# A nanobody against the proline loop and strand arginines of a putative dehydratase

A loop proline is the landmark of this site on putative pterin-4-alpha-carbinolamine dehydratase. An aspartate follows it in the loop, and nearby strands present a serine and several arginines. The structures and binding effects described here are computational predictions, not measurements.

Target sequence: MPRLSEAEIAEQLAQRPDWSLENNEIVRTFRLANFPAAIAFVTHVAFLAEAAGHHPDIDIRYNRVRLALTTHDAGGLTEKDFALAAAIDEIMG

Starting nanobody: QVQLVESGGGLVQAEGSLRLSCLVSGDYDDDDIQGWYRQAPGKQREFVARIASRGDILYADSVRGRFTISKDNSKKTLYLQMGSLQPEDTAVYYCRLLDFKVYWGQGTQVTVSS

A model of the two together, with the target as the first chain:
Amino acid sequence: MPRLSEAEIAEQLAQRPDWSLENNEIVRTFRLANFPAAIAFVTHVAFLAEAAGHHPDIDIRYNRVRLALTTHDAGGLTEKDFALAAAIDEIMG
Amino acid sequence: QVQLVESGGGLVQAEGSLRLSCLVSGDYDDDDIQGWYRQAPGKQREFVARIASRGDILYADSVRGRFTISKDNSKKTLYLQMGSLQPEDTAVYYCRLLDFKVYWGQGTQVTVSS
């Protein structure tokens, strides 16, 4: 999977403006209603990630879940990162 | 509960400027995503600009270079400075905050005459 150019990344982010570019990663922090909701959300993300064969960094702080996506083998962002971000956004509706 | 109230809309001539304000009240995190969307008659609501955590800013291509988003956390106010306005910018502008759910304001009308 080829590394995306800066122009391609900008186009993808414009379609998903809740995600931010941080140091070769796309990042979104989800704030859930409470801790059980955060854990349930992470569990759903885990199933999506496993099915995609592509896994985010996950940081859980009480009701906040920070997800960071990058493609290490490509040294940057690829379409896999944005595809998983799209699937994750669908959990929230 | 979070409430959003927009103000500053109105009628302005092409090439003019306008500043929108959005007062955010209630219990929210300063790092919550805050932004502006707009909806022209007969069109879908579209993204304009947002500020994310750590002050990361994103603009839609159609407004980049002409609009500036900012916020003042002490005043709990989100701003949109709109410059070089064109008739195509005519729309209802909505303030949006993303917490564990999405909050919308009621909107403020911006009309740009030629």
């Amino acid at each position: 999977m080829p590394r995306l150019s800066e122009a391609e990344i900008a186009e993808q982010l414009a379609q998903r403006p809740d995600w931010s570019l941080e140091n070769n990663e796309i990042v979104r922090t989800f704030r859930l209603a409470n801790f059980p909701a955060a854990i349930a959300f992470v569990t759903h993300v885990a199933f999506l990630a496993e099915a995609a064969g592509h896994h985010p960094d996950i940081d859980i702080r009480y009701n906040r879940v920070r997800l960071a996506l990058t493609t290490h083998d490509a040294g940057g962002l690829t379409e896999k990162d944005f595809a998983l971000a799209a699937a994750i956004d669908e959990i929230m509706g | 509960q979070v409430q959003l109230v927009e103000s500053g809309g109105g009628l302005v001539q092409a090439e003019g400027s306008l500043r929108l304000s959005c007062l955010v009240s209630g219990d929210y995190d300063d790092d919550d995503i805050q932004g502006w969307y707009r909806q022209a008659p007969g069109k879908q609501r579209e993204f304009v600009a947002r500020i994310a955590s750590r002050g990361d800013i994103l603009y839609a291509d159609s407004v980049r270079g002409r609009f500036t988003i900012s916020k003042d956390n002490s005043k709990k106010t989100l701003y949109l400075q709109m410059g070089s306005l064109q008739p195509e910018d005519t729309a209802v502008y909505y303030c949006r905050l993303l917490d564990f759910k999405v909050y919308w304001g009621q909107g403020t009308q911006v009309t740009v005459s030629s």

Numbering runs sequentially along each chain, without an antibody scheme. Target residues are always marked as such, and all others belong to the binder.

In the starting model, F47, R50 and L58 gather around target P17, R50 and D56 hydrogen-bond to target S20, and R96 pairs with target D18. Acidic residues in CDR1 and CDR3 meet target R31 and R64. Each mutant is compared with the parent, meaning the best design at that point.

## CDR1 and CDR3 at the target's strand arginines

It would seem from the prediction that D29E/D99Q leaves affinity for the target higher. In CDR1, E29 keeps the salt bridge that D29 makes with target R64 and also rests against target R31, plausibly thanks to its extra methylene. In CDR3, Q99 stays against target R31 but gives up the aspartate's salt bridge. Neither substitution is tested alone, so the gain belongs to the pair, and both are carried forward.

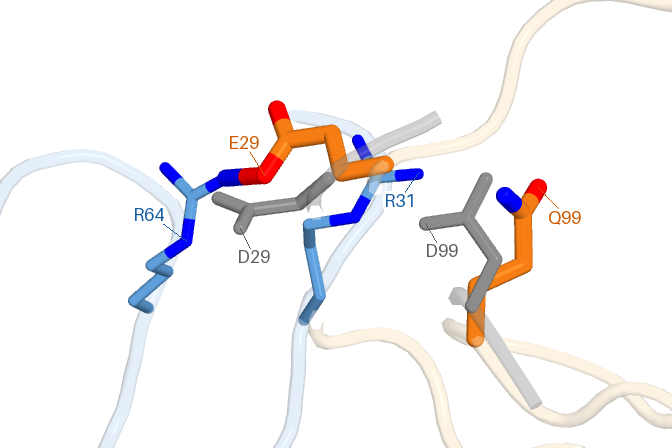
D29E/D99Q near target R31 and R64, with old side chains in gray, new ones in orange and target residues in blue. Only one of the repeated predictions is pictured each time, with dashes for its possible hydrogen bonds; some don't hold up in repeat predictions, and the text doesn't count them.

F100S is worth a look, because it hardly moves predicted binding. In CDR3, F100 makes a backbone-to-backbone hydrogen bond with target R31 and lies against target L32 and A33, whereas serine only grazes target R31. The hydrogen bond from D56 to target S20 also disappears. The contacts do not explain why these losses cost so little. The parent keeps F100.

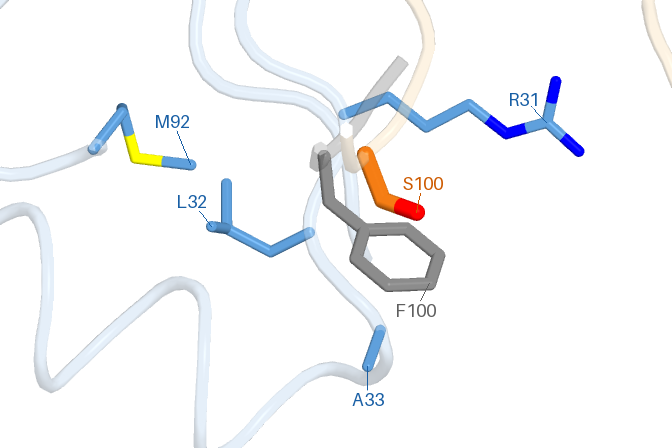
F100S with target R31, L32, A33 and M92.

## CDR2 and the proline loop

Note that D56W is expected to weaken the complex greatly. In the parent, this CDR2 aspartate sits against target S20 and hydrogen-bonds to it. The mutant cannot be placed reliably on the target, so it has no new contacts to read. Since F100S loses the same hydrogen bond without penalty, the bulk of the indole is a likelier cause than the missing bond alone. D56 stays.

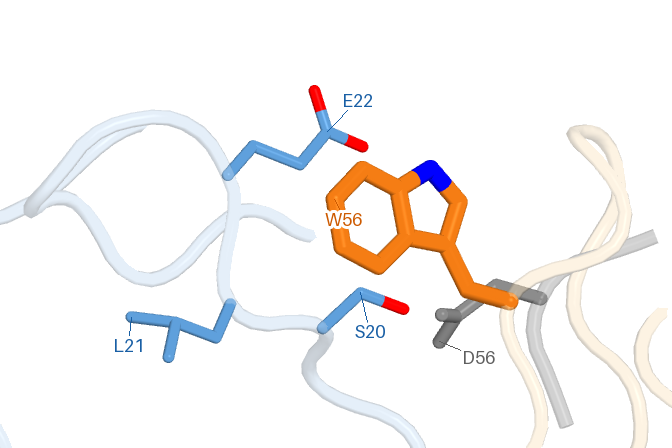
D56W with target S20, L21 and E22.

The binder with R50D/L58I is predicted to fall far short of the parent. In CDR2, R50 hydrogen-bonds to the backbone of target P17 and W19 and to target S20, while both R50 and L58 lean on the target proline. No dependable bound arrangement emerges for the mutant. A short, negative aspartate is ill suited to replace a long hydrogen-bond donor, and isoleucine branches closer to the backbone than leucine, but this mutant cannot separate those effects. Neither substitution is kept.

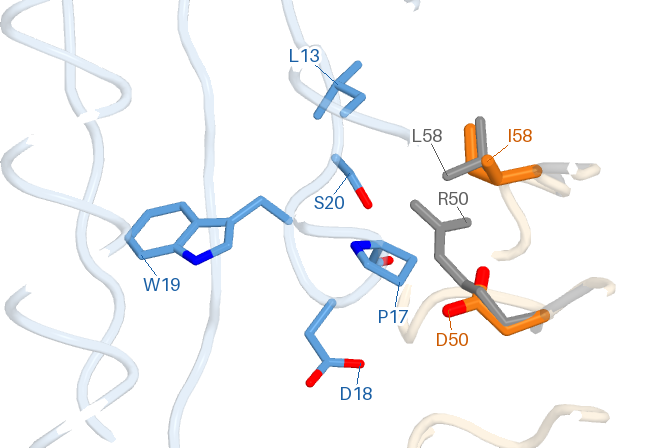
R50D/L58I laid onto the parent's pose, with target L13, P17, D18, W19 and S20.

## The acidic stretch of CDR1

The computed effect of E29W on binding is detrimental. Tryptophan still lies against target R31, as the glutamate does, but cannot form the salt bridge to target R64. This suggests that a negative side chain suits the spot beside these arginines better than a large neutral ring. The parent retains E29.

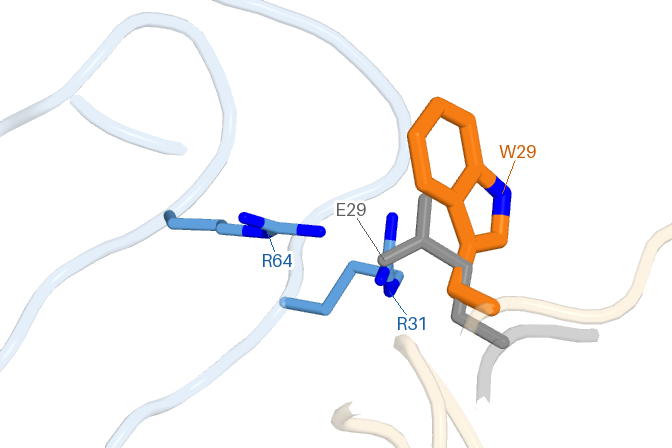
E29W with target R31 and R64.

The E29D/D32E mutant loses predicted affinity. D29 forms salt bridges with target R31 and R64 but lacks the glutamate's close packing against target R31. E32 preserves the bridge that D32 makes to target R31. Elsewhere, D56 loses its hydrogen bond to target S20 and F100 leaves target A33. Net charge is unchanged, so the placement of the carboxylates appears to matter, although neither substitution can be blamed individually. The parent stands.

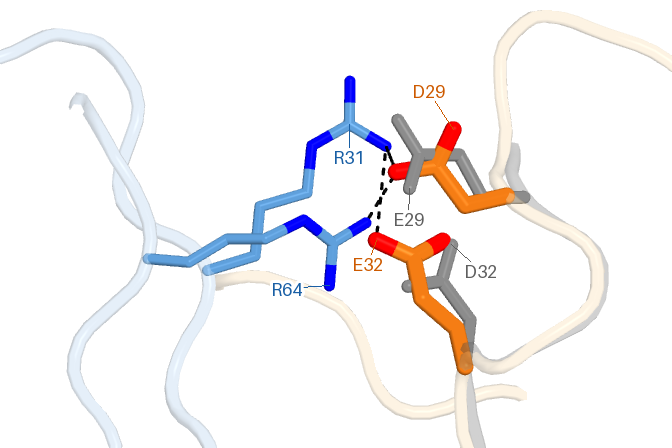
E29D/D32E with target R31 and R64.

## CDR2 beside target S20

A52I would seem to leave modelled affinity higher. Alanine at this CDR2 position only brushes target S20, and isoleucine makes similarly faint contact with target D18 and S20. Meanwhile, D56 ends up near the like charge of target E22, Q99 comes away from target R31, and F100 loses its backbone hydrogen bond to that arginine. The larger side chain may fill spare space or steady CDR2, but the contacts do not account for the gain. I52 joins the parent.

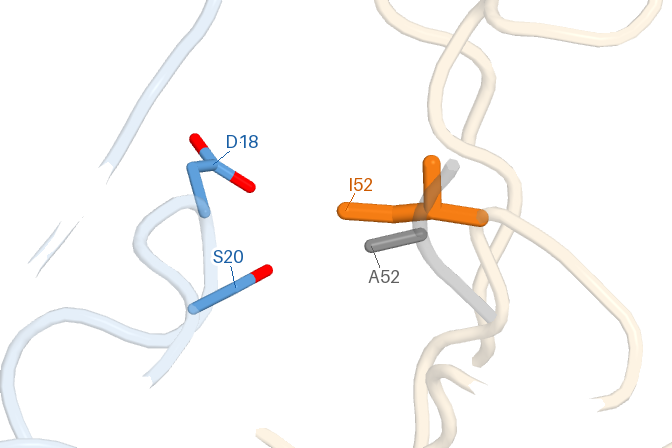
A52I with target D18 and S20.

D56F deserves a look, because it impairs predicted binding. Phenylalanine removes the like-charge pairing with target E22 and rests against that residue instead. However, it cannot hydrogen-bond to target S20, and the bridge from E29 to target R64 is also lost. Taken with D56W, this suggests that a small polar side chain fits here better than an aromatic one, even with a target acid close by. D56 is retained.

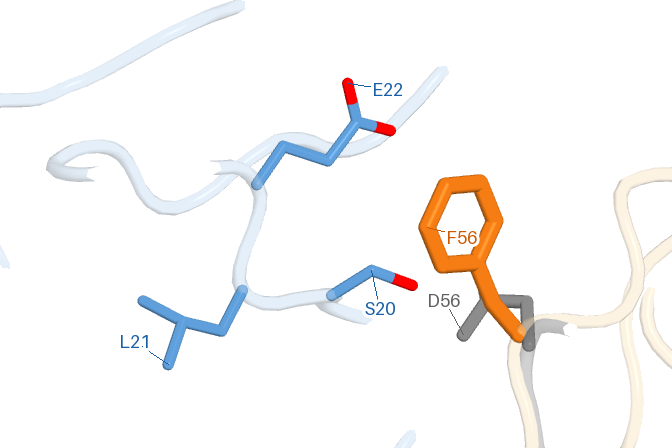
D56F with target S20, L21 and E22.

## Charged side chains across the CDRs

Note that K101L is expected to leave the strength of the complex about unchanged. Neither lysine nor leucine at this CDR3 position holds a lasting contact with the target, which is probably why trading a charge for a hydrophobic group matters so little. The parent keeps K101.

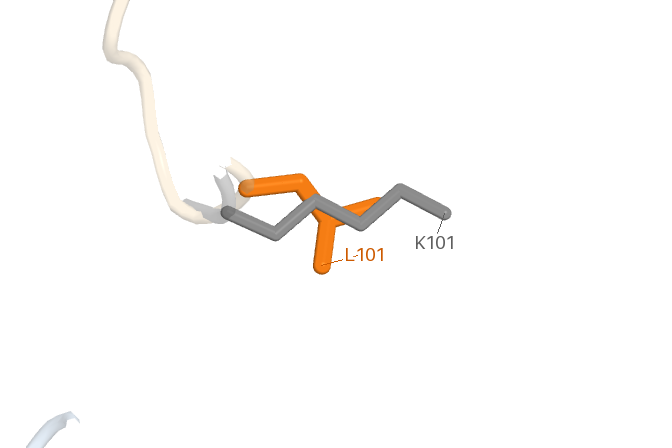
K101L, with no target residue close enough to be drawn.

The binder with R96K underperforms the parent in predicted binding. Both side chains form a salt bridge from CDR3 to target D18, so the contacts alone do not explain the drop. Arginine's flat guanidinium reaches farther and can engage a carboxylate more broadly than lysine's amine, which may be the difference. R96 stays.

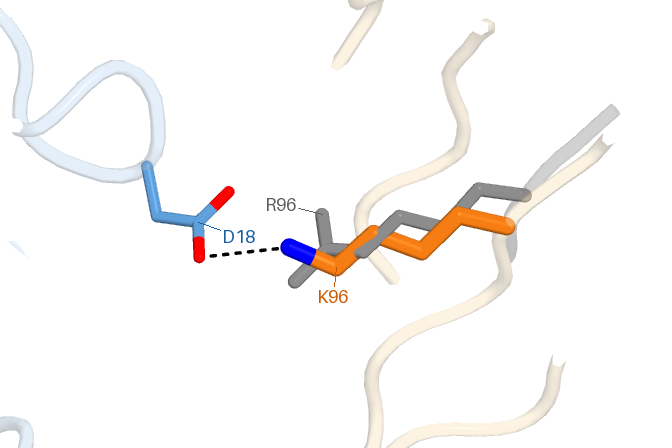
R96K with target D18.

The modelled effect of D32Q on binding is unfavorable. In CDR1, D32 forms a salt bridge with target R31, while the neutral glutamine finds no stable partner on the target. Lost charge attraction is the natural inference. Extra length could also contribute, which would fit the E29D/D32E result. The substitution is dropped.

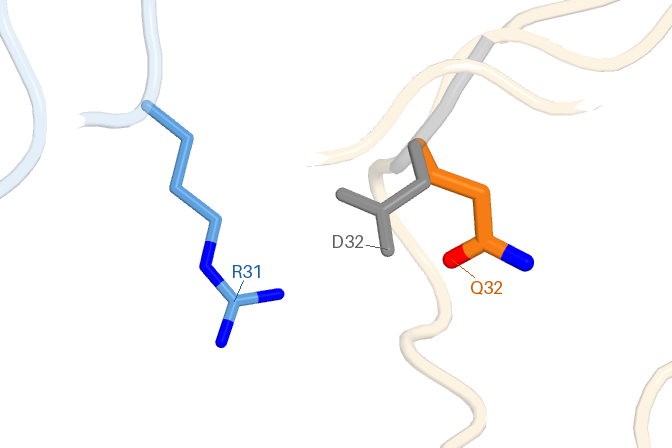
D32Q with target R31.

The R50F mutant suffers a large loss of predicted affinity. Its position on the target is too uncertain to assign contacts. A phenyl ring could in principle cover target P17, as R50 does, but it cannot donate the arginine's hydrogen bonds to target S20 or to the backbone of target P17 and W19. Aspartate in R50D/L58I is no donor either, so both results fit the idea that these bonds anchor CDR2. R50 remains.

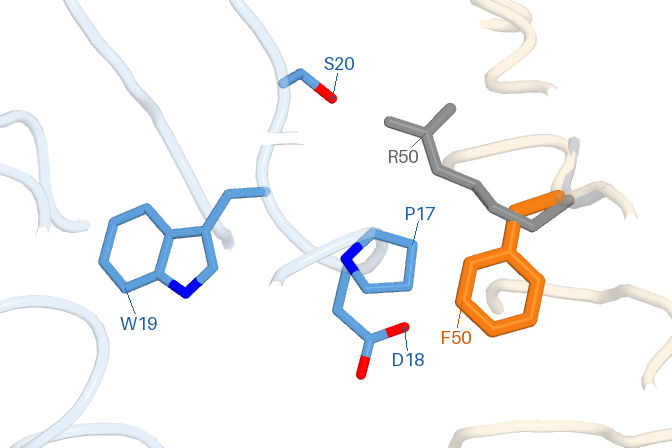
R50F laid onto the parent's pose, with target P17, D18, W19 and S20.

## CDR1 and CDR3 from target R31 to target D18

It would seem that Y28F leaves computed affinity about where it was. With or without its hydroxyl, this CDR1 ring only skims target R31. Elsewhere, F100 regains its backbone hydrogen bond to target R31, D56 is no longer close to target E22, and E29 loses its bridge to target R64. These shifts may offset one another, or each may count for little. Y28F is not adopted.

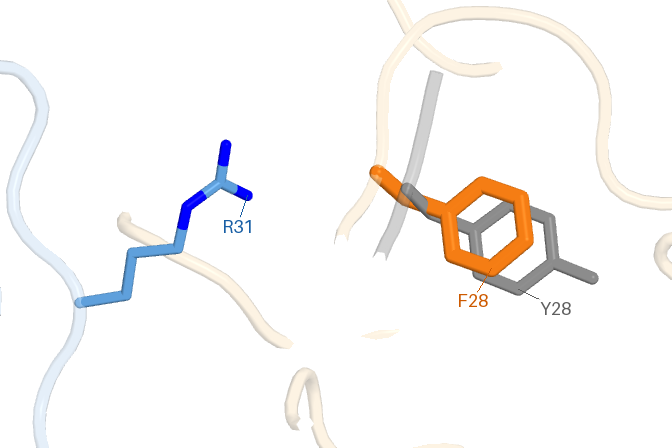
Y28F with target R31.

Y28E merits a look, because it makes little difference to predicted binding. The tyrosine's glancing contact with target R31 goes, and glutamate forms no steady contact despite the nearby positive charge. D56 again sits clear of target E22. Position 28 appears to contribute little, and the parent keeps its tyrosine.

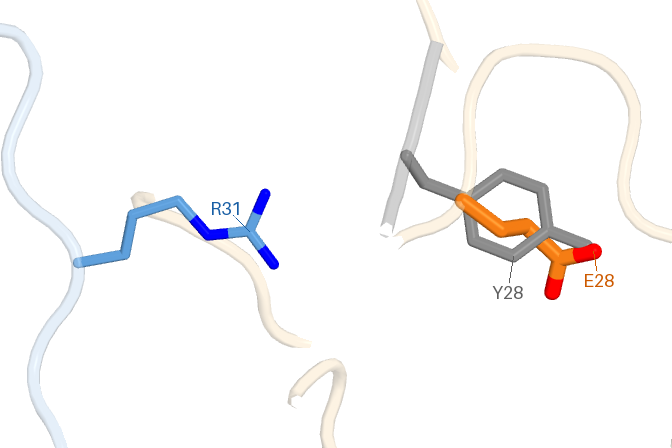
Y28E with target R31.

Note that Y28E/D31N is expected to weaken the complex. E28 again fails to engage the target. Farther along CDR1, D31 forms a salt bridge with target R64 in the parent, whereas N31 rests against target T29. Because Y28E alone is neutral in the same parent, the loss points to D31N. Asparagine is close to aspartate in size, which makes the missing charge the likely reason. Neither substitution is carried forward.

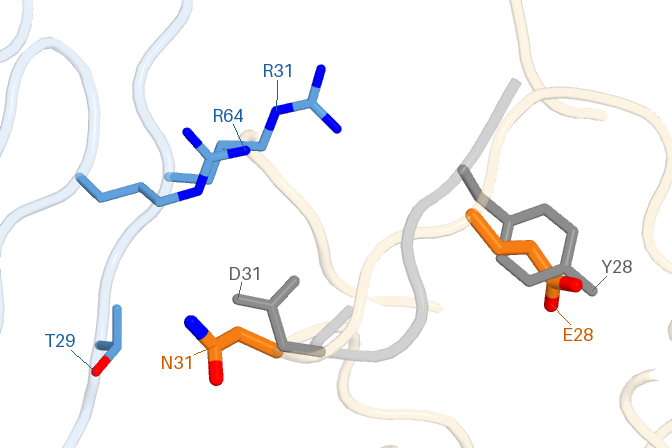
Y28E/D31N with target T29, R31 and R64.

The binder with L98A is predicted to outbind the parent. In CDR3, L98 lies against target D18, while alanine only lightly touches target D18 and R28. The new interactions appear elsewhere: D27 gains a backbone hydrogen bond to target R31, and Q99 gains one to target R28 and settles back against target R31. D56 also moves clear of target E22. Removing a bulky nonpolar group from beside charged target residues may let the loops seat more closely. A98 is kept.

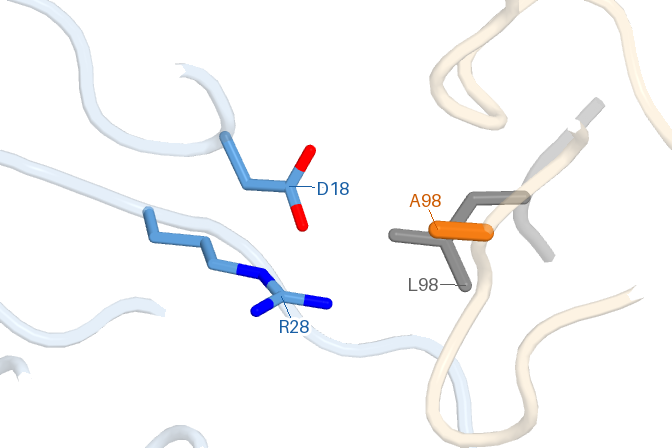
L98A with target D18 and R28.

## The whole interface

The best design overall carries D29E/A52I/L98A/D99Q. It is predicted to bind far better than the starting nanobody, and its interface is modelled with confidence.

Final nanobody: QVQLVESGGGLVQAEGSLRLSCLVSGDYEDDDIQGWYRQAPGKQREFVARIISRGDILYADSVRGRFTISKDNSKKTLYLQMGSLQPEDTAVYYCRLAQFKVYWGQGTQVTVSS

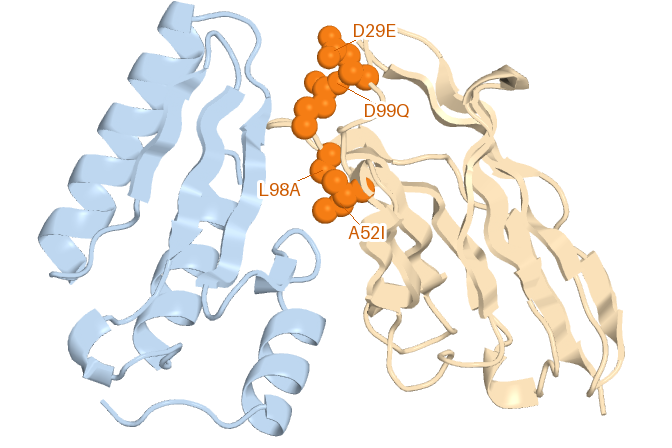
The whole final complex, with the target in pale blue, the binder in pale orange and the side chains that differ from the start as orange spheres.

At the target's proline loop, the predictions favor arginine at binder position 50, donating hydrogen bonds to the loop backbone and target S20, and arginine over lysine at 96, facing target D18. F47 and L58 cover target P17, and I33 lies against target D18 and R28, though none of these is tested alone. Beside target S20, the models prefer the small polar aspartate at 56 and the larger isoleucine over alanine at 52.

Facing target R31 and R64, the predictions favor the acidic set E29, D31 and D32. In CDR3 they favor a small side chain at 98, while Q99 is supported only together with E29. Positions 28, 100 and 101 tolerate the substitutions tried. That tolerance may not carry over to the final design, where F100 nestles against target L32, F41, I91 and M92, and K101 reaches target M92.

The predictions argue most strongly against replacing R50 or putting tryptophan at 56. They also disfavor phenylalanine at 56, tryptophan at 29, neutral amides at 31 or 32, and swapping the lengths of the acids at 29 and 32.